The target is a bacterial 2Fe-2S ferredoxin-type domain-containing protein.

Target sequence: MSERVSIAVNGQRLEADVGTKLLGAIMQNNIPIETACGGKGACHLCRVTITQGKEALPAPNATEKRALGNVLISQGMRLACQILLQCSIEVVVPVPRPRRQGNLPQRRNQ

Starting binder: GKFYEILKKFFKNEEAAKASAKYLDDEIELETEKEVEEMTAEDFKSQIETFADVQDFDDEEIPLDDEAAEEIFNEYKKEVKAFKS

Folding the sequences together gives this model.
Amino acid sequence: MSERVSIAVNGQRLEADVGTKLLGAIMQNNIPIETACGGKGACHLCRVTITQGKEALPAPNATEKRALGNVLISQGMRLACQILLQCSIEVVVPVPRPRRQGNLPQRRNQ
Amino acid sequence: GKFYEILKKFFKNEEAAKASAKYLDDEIELETEKEVEEMTAEDFKSQIETFADVQDFDDEEIPLDDEAAEEIFNEYKKEVKAFKS
């Protein structure tokens, strides 16, 4: 029988089954979060900051280290697609917004 | 470190170049040779772009094309090896 966990995302309480990806819980509750790869870890856009409970999370994996670097990880940043919910945490998801003066990298260069 | 001089060649904004140089110096202290050997230039570019987003620099302040990213990444790898020696 799956256990449940309660988390806070941007101050909103969510419930999810233990073992659920944090990214999945965020998206299922219609909280905006950047992603282009659907949670596969390729796009590195699903960045969140763990504000409470980060000590209970597993150490960042190689995907997170490559995407975020060591400095940002030391400050609490993680990838939501790489976190499986095991215990209560609080996270901040940056609100998606237009880039200030520049455009995102041009899509034509793809 | 010497990253400031290298970054000034690509970044026109001095504050962005200084901040990025300090970021890279901090990263070198935490990096391992094993992990950097497994990095790609795209990983490295992504890390700098993530830093830029966190610092609220826009694309004009940190204009990192693939060629610049490769050149800076090659120097980063050298500095990690030198620092860990």

Every structure and binding outcome described here is a computational prediction, not a measurement.

## Variant 1: positions 45 and 61

What happens when the binder takes two charge-preserving mutations, K45→R in helix 4 and E61→D in a loop? The variant ranks higher and becomes the baseline. Neither position holds a steady target contact before or after. Elsewhere, the backbone of binder D53 gains a hydrogen bond to target R97, and binder D58 settles against target R100, so the benefit may be indirect.

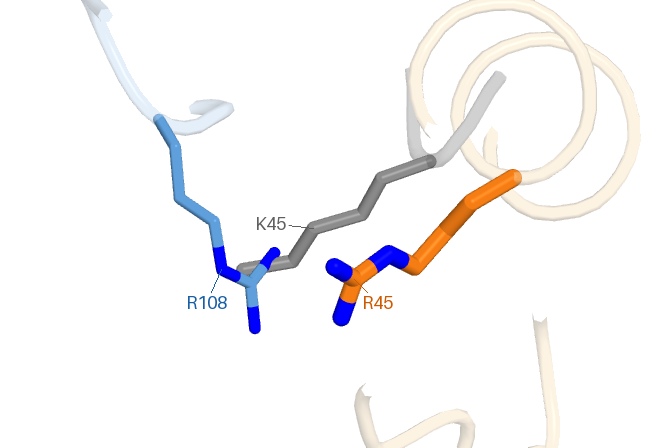
K45→R near target R108, with the old side chain gray, the new one orange and target residues blue. Each close-up shows one of several predicted models, with close polar atoms joined by dashes; only those that persist from model to model count as bonds in the text.

## Variant 2: positions 26 and 58

Can hydrophobic residues replace two aspartates, with D26→M in helix 2 and D58→L in a loop? Computed binding goes down sharply. M26 packs against target V71, which D26 only grazed, but L58 gives up a salt bridge with target R100. The binder shifts, and its helix 4 loses contacts with target H44, R47 and R66. The missing charge may contribute, though the mutations are not tested separately.

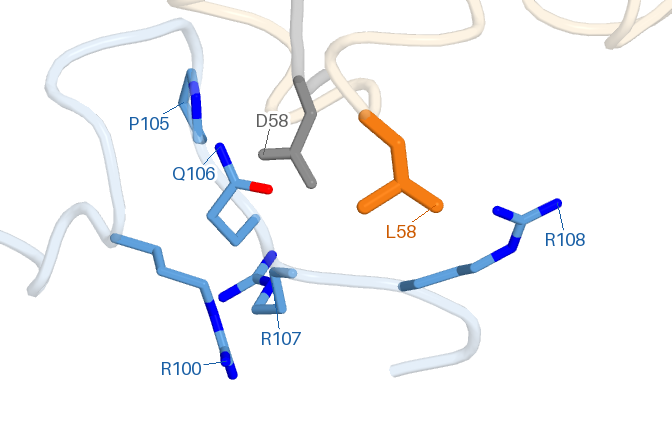
D58→L with target R100 and P105 through R108.

## Variant 3: positions 46 and 47

How do S46→L and Q47→D, neighbors in helix 4, fare? This pair ranks lower. L46 trades a hydrogen bond to target H44 for packing against H44 and A67. Q47 had hydrogen-bonded to the target backbone at K65 and R66, whereas D47 merely brushes target L68 and G69. Aspartate cannot donate a hydrogen bond to a backbone carbonyl, which may explain the loss.

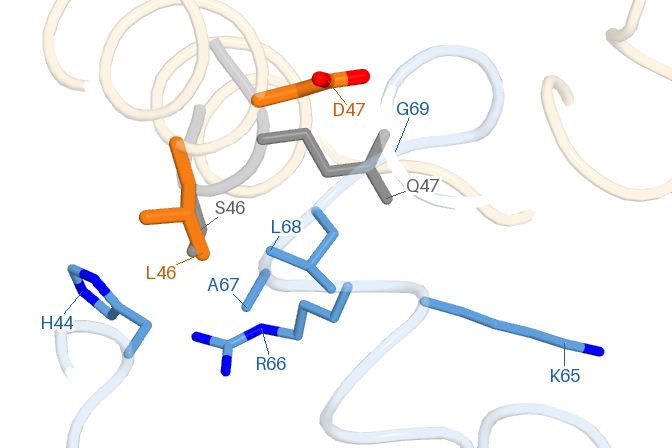
Q47→D and S46→L with target H44 and K65 through G69.

## Variant 4: positions 35, 51 and 60

What about E35→N in helix 3, F51→L in helix 4 and E60→L in a loop? The variant ranks far lower, with no reliable predicted pose. E35 had only skimmed target K65 and N70, F51 had grazed target L72, and E60 had no stable partner. Such light contacts do not explain the drop.

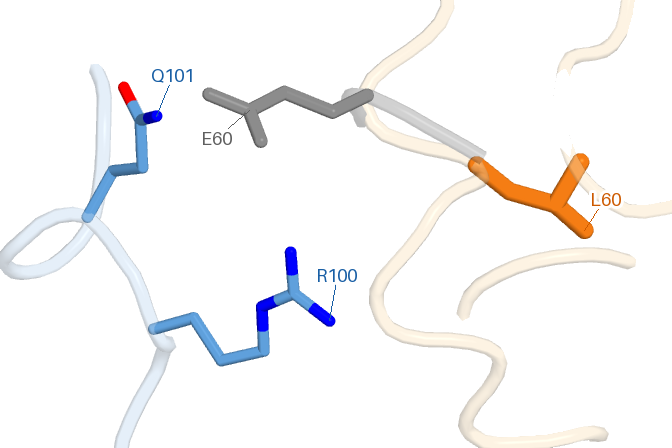
E60→L overlaid on the baseline pose, with target R100 and Q101.

## Variant 5: positions 27, 30 and 43

Does the binder benefit from E27→N and L30→I in helix 2, plus D43→M in helix 4? Computed binding falls steeply. I30 still lies against target N70 and V71, and M43 against target R66. N27 keeps its packing on V71 but loses the glutamate's hydrogen bonds to N70 and V71, while binder S46 lets go of target H44. A new bond from binder E35 to N70 apparently cannot compensate.

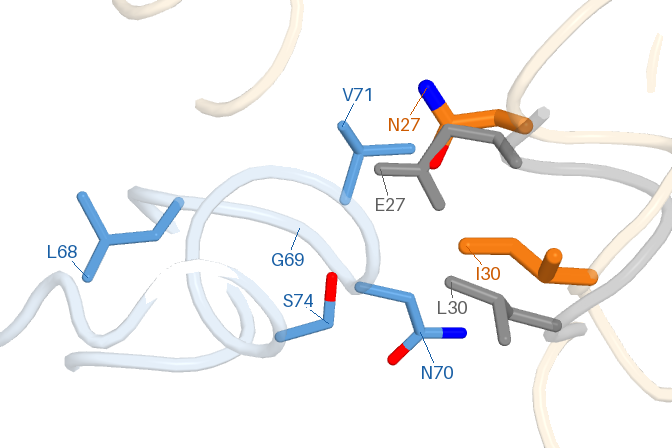
E27→N and L30→I with target L68 through V71 and S74.

## Variant 6: positions 27, 46 and 49

What follows from a charge reversal in helix 2, E27→K, together with S46→Q and E49→L in helix 4? This variant ranks higher, and all three mutations enter the baseline. K27 packs on target V71 without the glutamate's hydrogen bonds, so those bonds appear dispensable. Q46 leaves target H44 to rest on P105 and hydrogen-bond to the backbone of Q106. Position 49 has no steady contact either way. Removing two acids might also ease repulsion within this acidic binder.

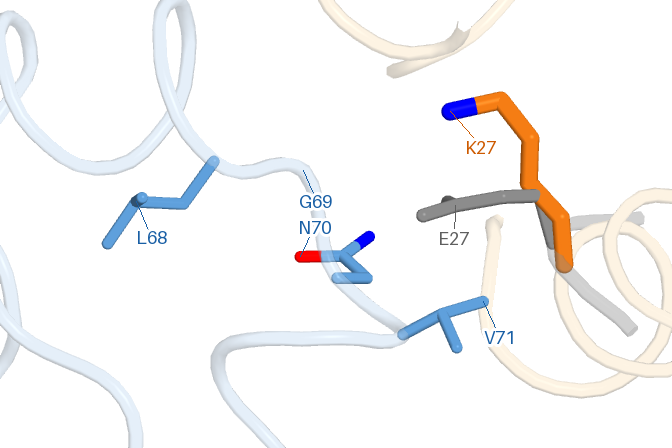
E27→K with target L68 through V71.

## Variant 7: positions 23 and 30

Can helix 2 exchange one ring for another through Y23→A and L30→F? Computed binding drops a long way. A23 loses the tyrosine's packing on target V71, although F30 keeps N70 and V71 and adds S74. Farther off, binder D53 loses its backbone bond to target R97, and binder D56 its salt bridge with target R100. Uncovering the hydrophobic V71 and crowding position 30 are both plausible costs.

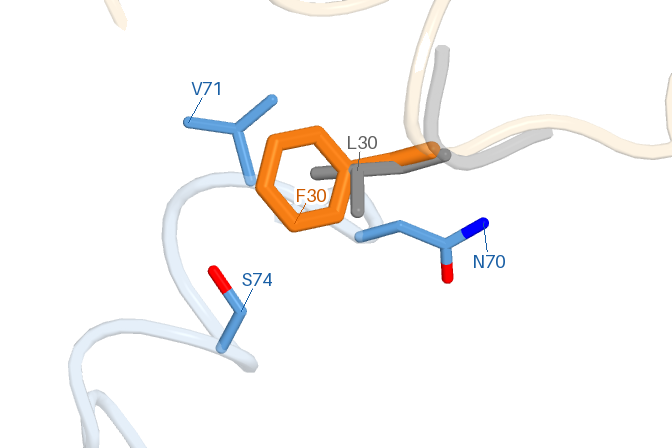
L30→F with target N70, V71 and S74.

## Variant 8: positions 31 and 57

How does the binder respond to the loop mutations E31→S and F57→N? It ranks much lower, and its placement becomes uncertain. E31 had only brushed target N70, and F57 target R100 and N103, so lost contacts offer little explanation. The phenylalanine may instead support the binder's own structure.

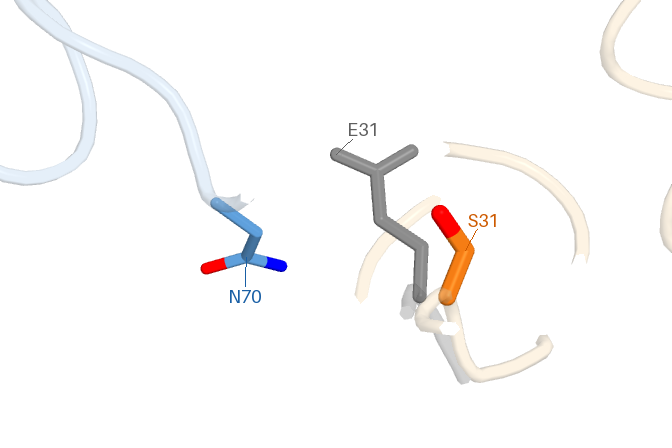
E31→S overlaid on the baseline pose, with target N70.

## Variant 9: positions 49 and 57

And if L49→Y in helix 4 is paired with F57→H, which keeps a ring in the loop? Computed binding goes far down, and no dependable pose emerges. L49 had no steady target partner, and F57 made only glancing contacts. Both polar replacements for F57 accompany large drops, suggesting that its hydrophobic character matters, though neither comes alone.

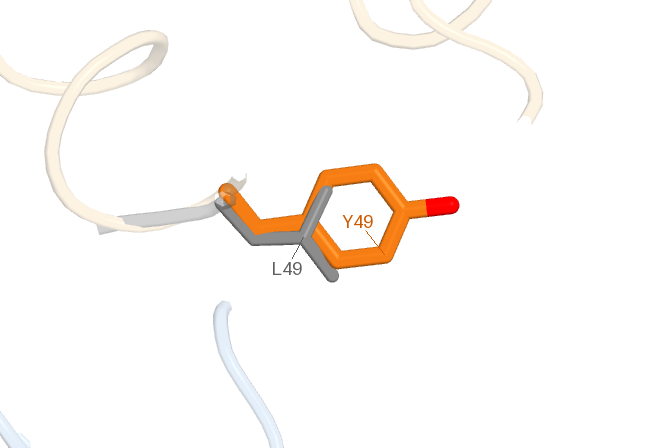
L49→Y overlaid on the baseline pose, with no target residue close enough to draw.

## Variant 10: positions 47 and 50

What do Q47→T and T50→E do to helix 4? The variant ranks far below the baseline and cannot be placed with confidence. Q47 had bonded to the target backbone at K65 and R66. T50 had bonded to the backbone of target A67 while packing on R47 and L68. Threonine may be a poor substitute for the amide, and glutamate too large for position 50.

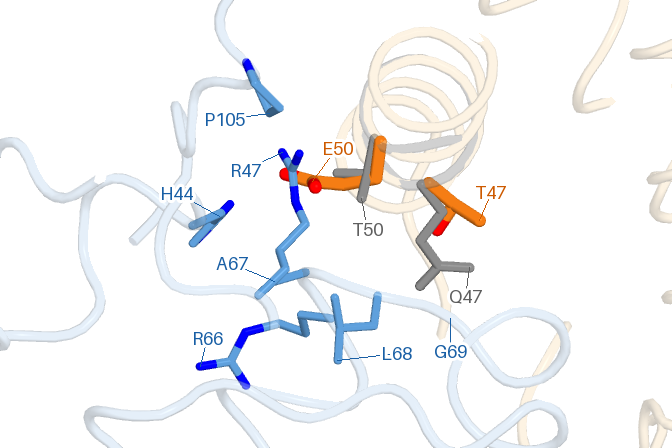
T50→E and Q47→T overlaid on the baseline pose, with target H44, R47, R66 through G69 and P105.

## Variant 11: positions 43, 53 and 54

Where do D43→E, D53→W and V54→Q, all in helix 4, lead? Computed binding declines sharply. E43 still touches target R66, and Q54 target M77. W53 lies against target R47 and P94 but forfeits the aspartate's salt bridges with R47, R97 and R99. The pose moves, and binder D56 loses its bridge to target R100. Packing seems a poor exchange for negative charge among these arginines.

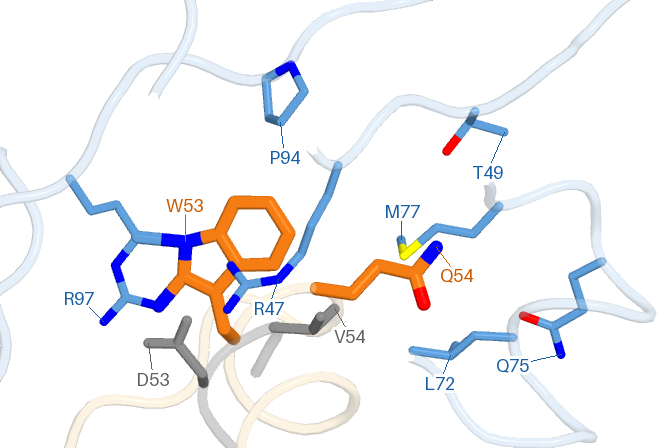
D53→W and V54→Q with target R47, M77, P94, R97 and nearby residues.

## Variant 12: positions 43, 45 and 47

Does helix 4 tolerate D43→Q, R45→M and Q47→D together? The variant ranks much lower, with no trustworthy pose. D43 had rested on target R66, while R45 had hardly reached target R108. Aspartate again replaces the amide that bonded to target K65 and R66, a likely contributor given variant 3.

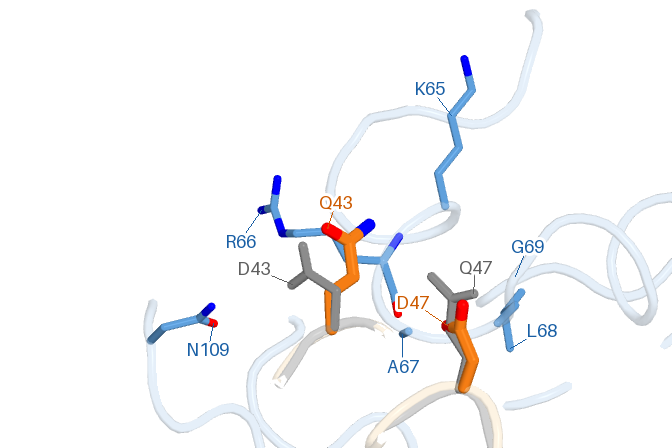
Q47→D and D43→Q overlaid on the baseline pose, with target K65 through G69 and N109.

## Variant 13: positions 2, 47 and 59

What comes of Q47→N in helix 4, with K2→R and D59→P in loops? Computed binding goes up, making this the new baseline. Unlike aspartate or threonine, N47 retains an amide, and it still bonds to the backbone of target R66. P59 packs on target R100, where D59 had touched G102, and may stiffen the loop. Position 2 stays out of contact. Binder L30 gains packing on target S74, while binder D58 loses its R100 salt bridge, which therefore seems optional.

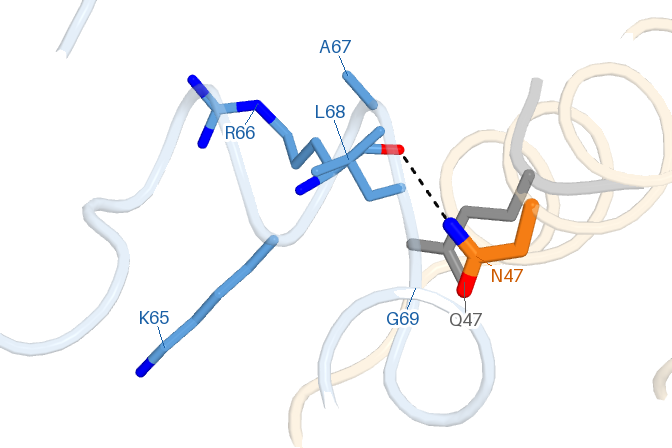
Q47→N with target K65 through G69.

## Variant 14: positions 26, 27 and 31

Suppose helix 2 takes D26→A and the reversion K27→E, with E31→A in the next loop? The result ranks far lower. In this baseline, D26 packs on target V71, and both K27 and E31 hydrogen-bond to target N70. The alanines barely reach those partners. E27 regains its bonds to the target backbone, but the binder shifts and its L30 leaves target S74. Trimming the flanking side chains may cost more than E27 restores.

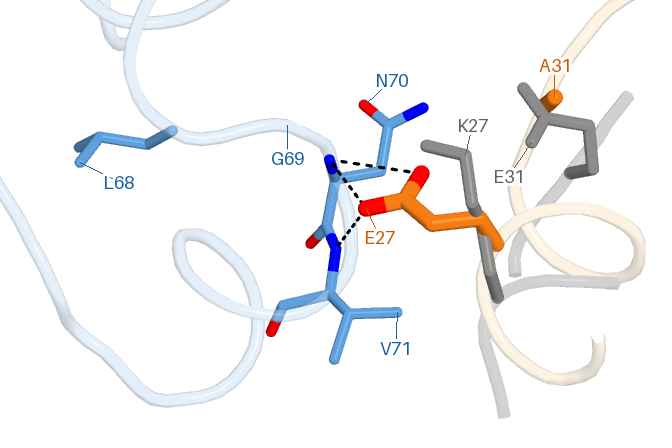
K27→E and E31→A with target L68 through V71.

## Variant 15: positions 23, 36 and 70

What is the effect of Y23→F in helix 2, V36→L in helix 3 and E70→A in helix 5? Computed binding is essentially unchanged, and the baseline stays. F23 packs on target V71 as tyrosine did, suggesting that the ring matters more than its hydroxyl. The other two positions have no steady target contact. Binder T50 gains target R47, while binder L30 and E31 lose their links to target S74 and N70, respectively.

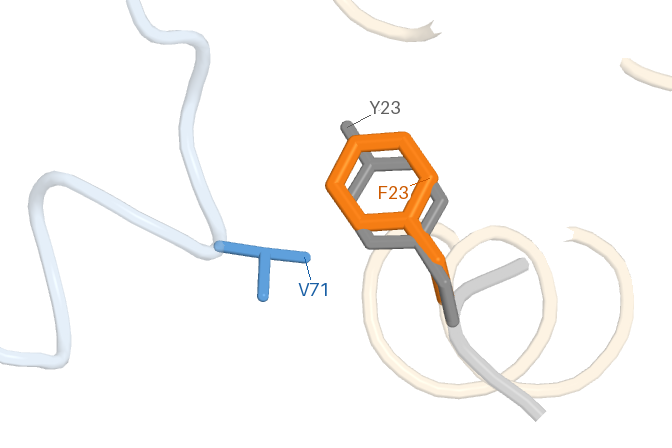
Y23→F with target V71.

## Variant 16: positions 27, 30 and 53

How do K27→I and L30→F in helix 2 combine with D53→S in helix 4? The variant ranks far lower and has no well-defined pose. Isoleucine cannot form side-chain hydrogen bonds with target N70, and phenylalanine adds bulk where L30 met target N70, V71 and S74. Serine lacks the charge that paired D53 with target R47, R97 and R99. Any of these could contribute.

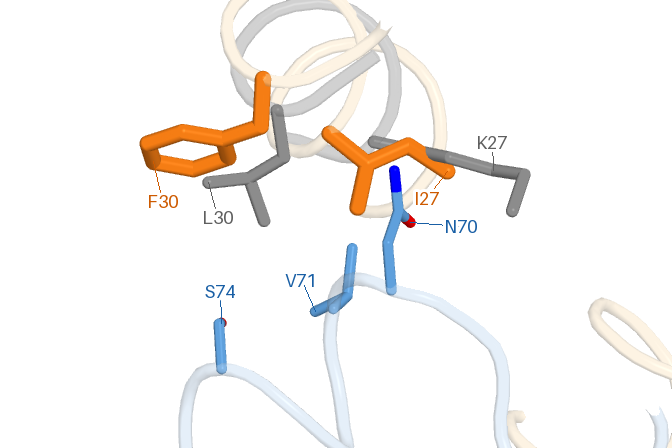
L30→F and K27→I overlaid on the baseline pose, with target N70, V71 and S74.

## What the predictions favor

Variant 13 is the best design, ranking far above the start with a confidently predicted interface. It carries K2→R, E27→K, K45→R, S46→Q, Q47→N, E49→L, D59→P and E61→D.

Final binder: GRFYEILKKFFKNEEAAKASAKYLDDKIELETEKEVEEMTAEDFRQNILTFADVQDFDPEDIPLDDEAAEEIFNEYKKEVKAFKS

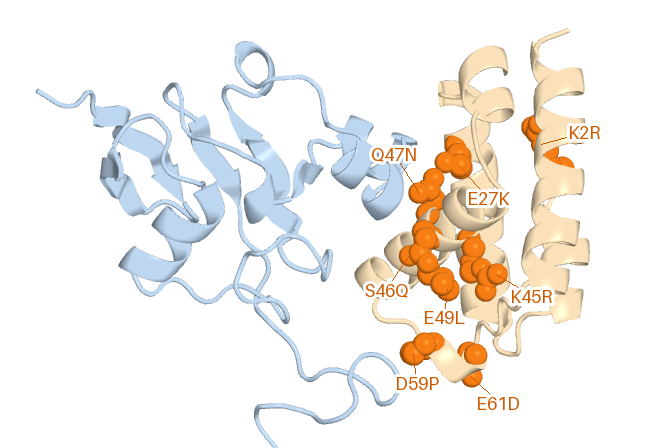
The final complex, with the target pale blue, the binder pale orange and side chains that differ from the start as orange spheres.

Because the mutations come in groups, each positional preference is an inference. Against the target's arginines, the predictions favor acids: binder D53 pairs with R47, R97 and R99, and binder D56 with R97 and R100, while binder D58 and P59 pack on R100.

Along target R66 to L68, they favor compact polar side chains: aspartate at binder position 43, an amide at 47 and threonine at 50. Binder V54 adds hydrophobic packing on target R47 and M77.

Around target N70 and V71, they favor an aromatic ring at binder position 23 and leucine at 30, supported by D26 and the hydrogen-bonding K27 and E31.

The changes to avoid are removing the charge at binder position 53, losing the amide at 47, truncating 23 or 31, enlarging 30 and making 57 polar, even though that residue scarcely meets the target.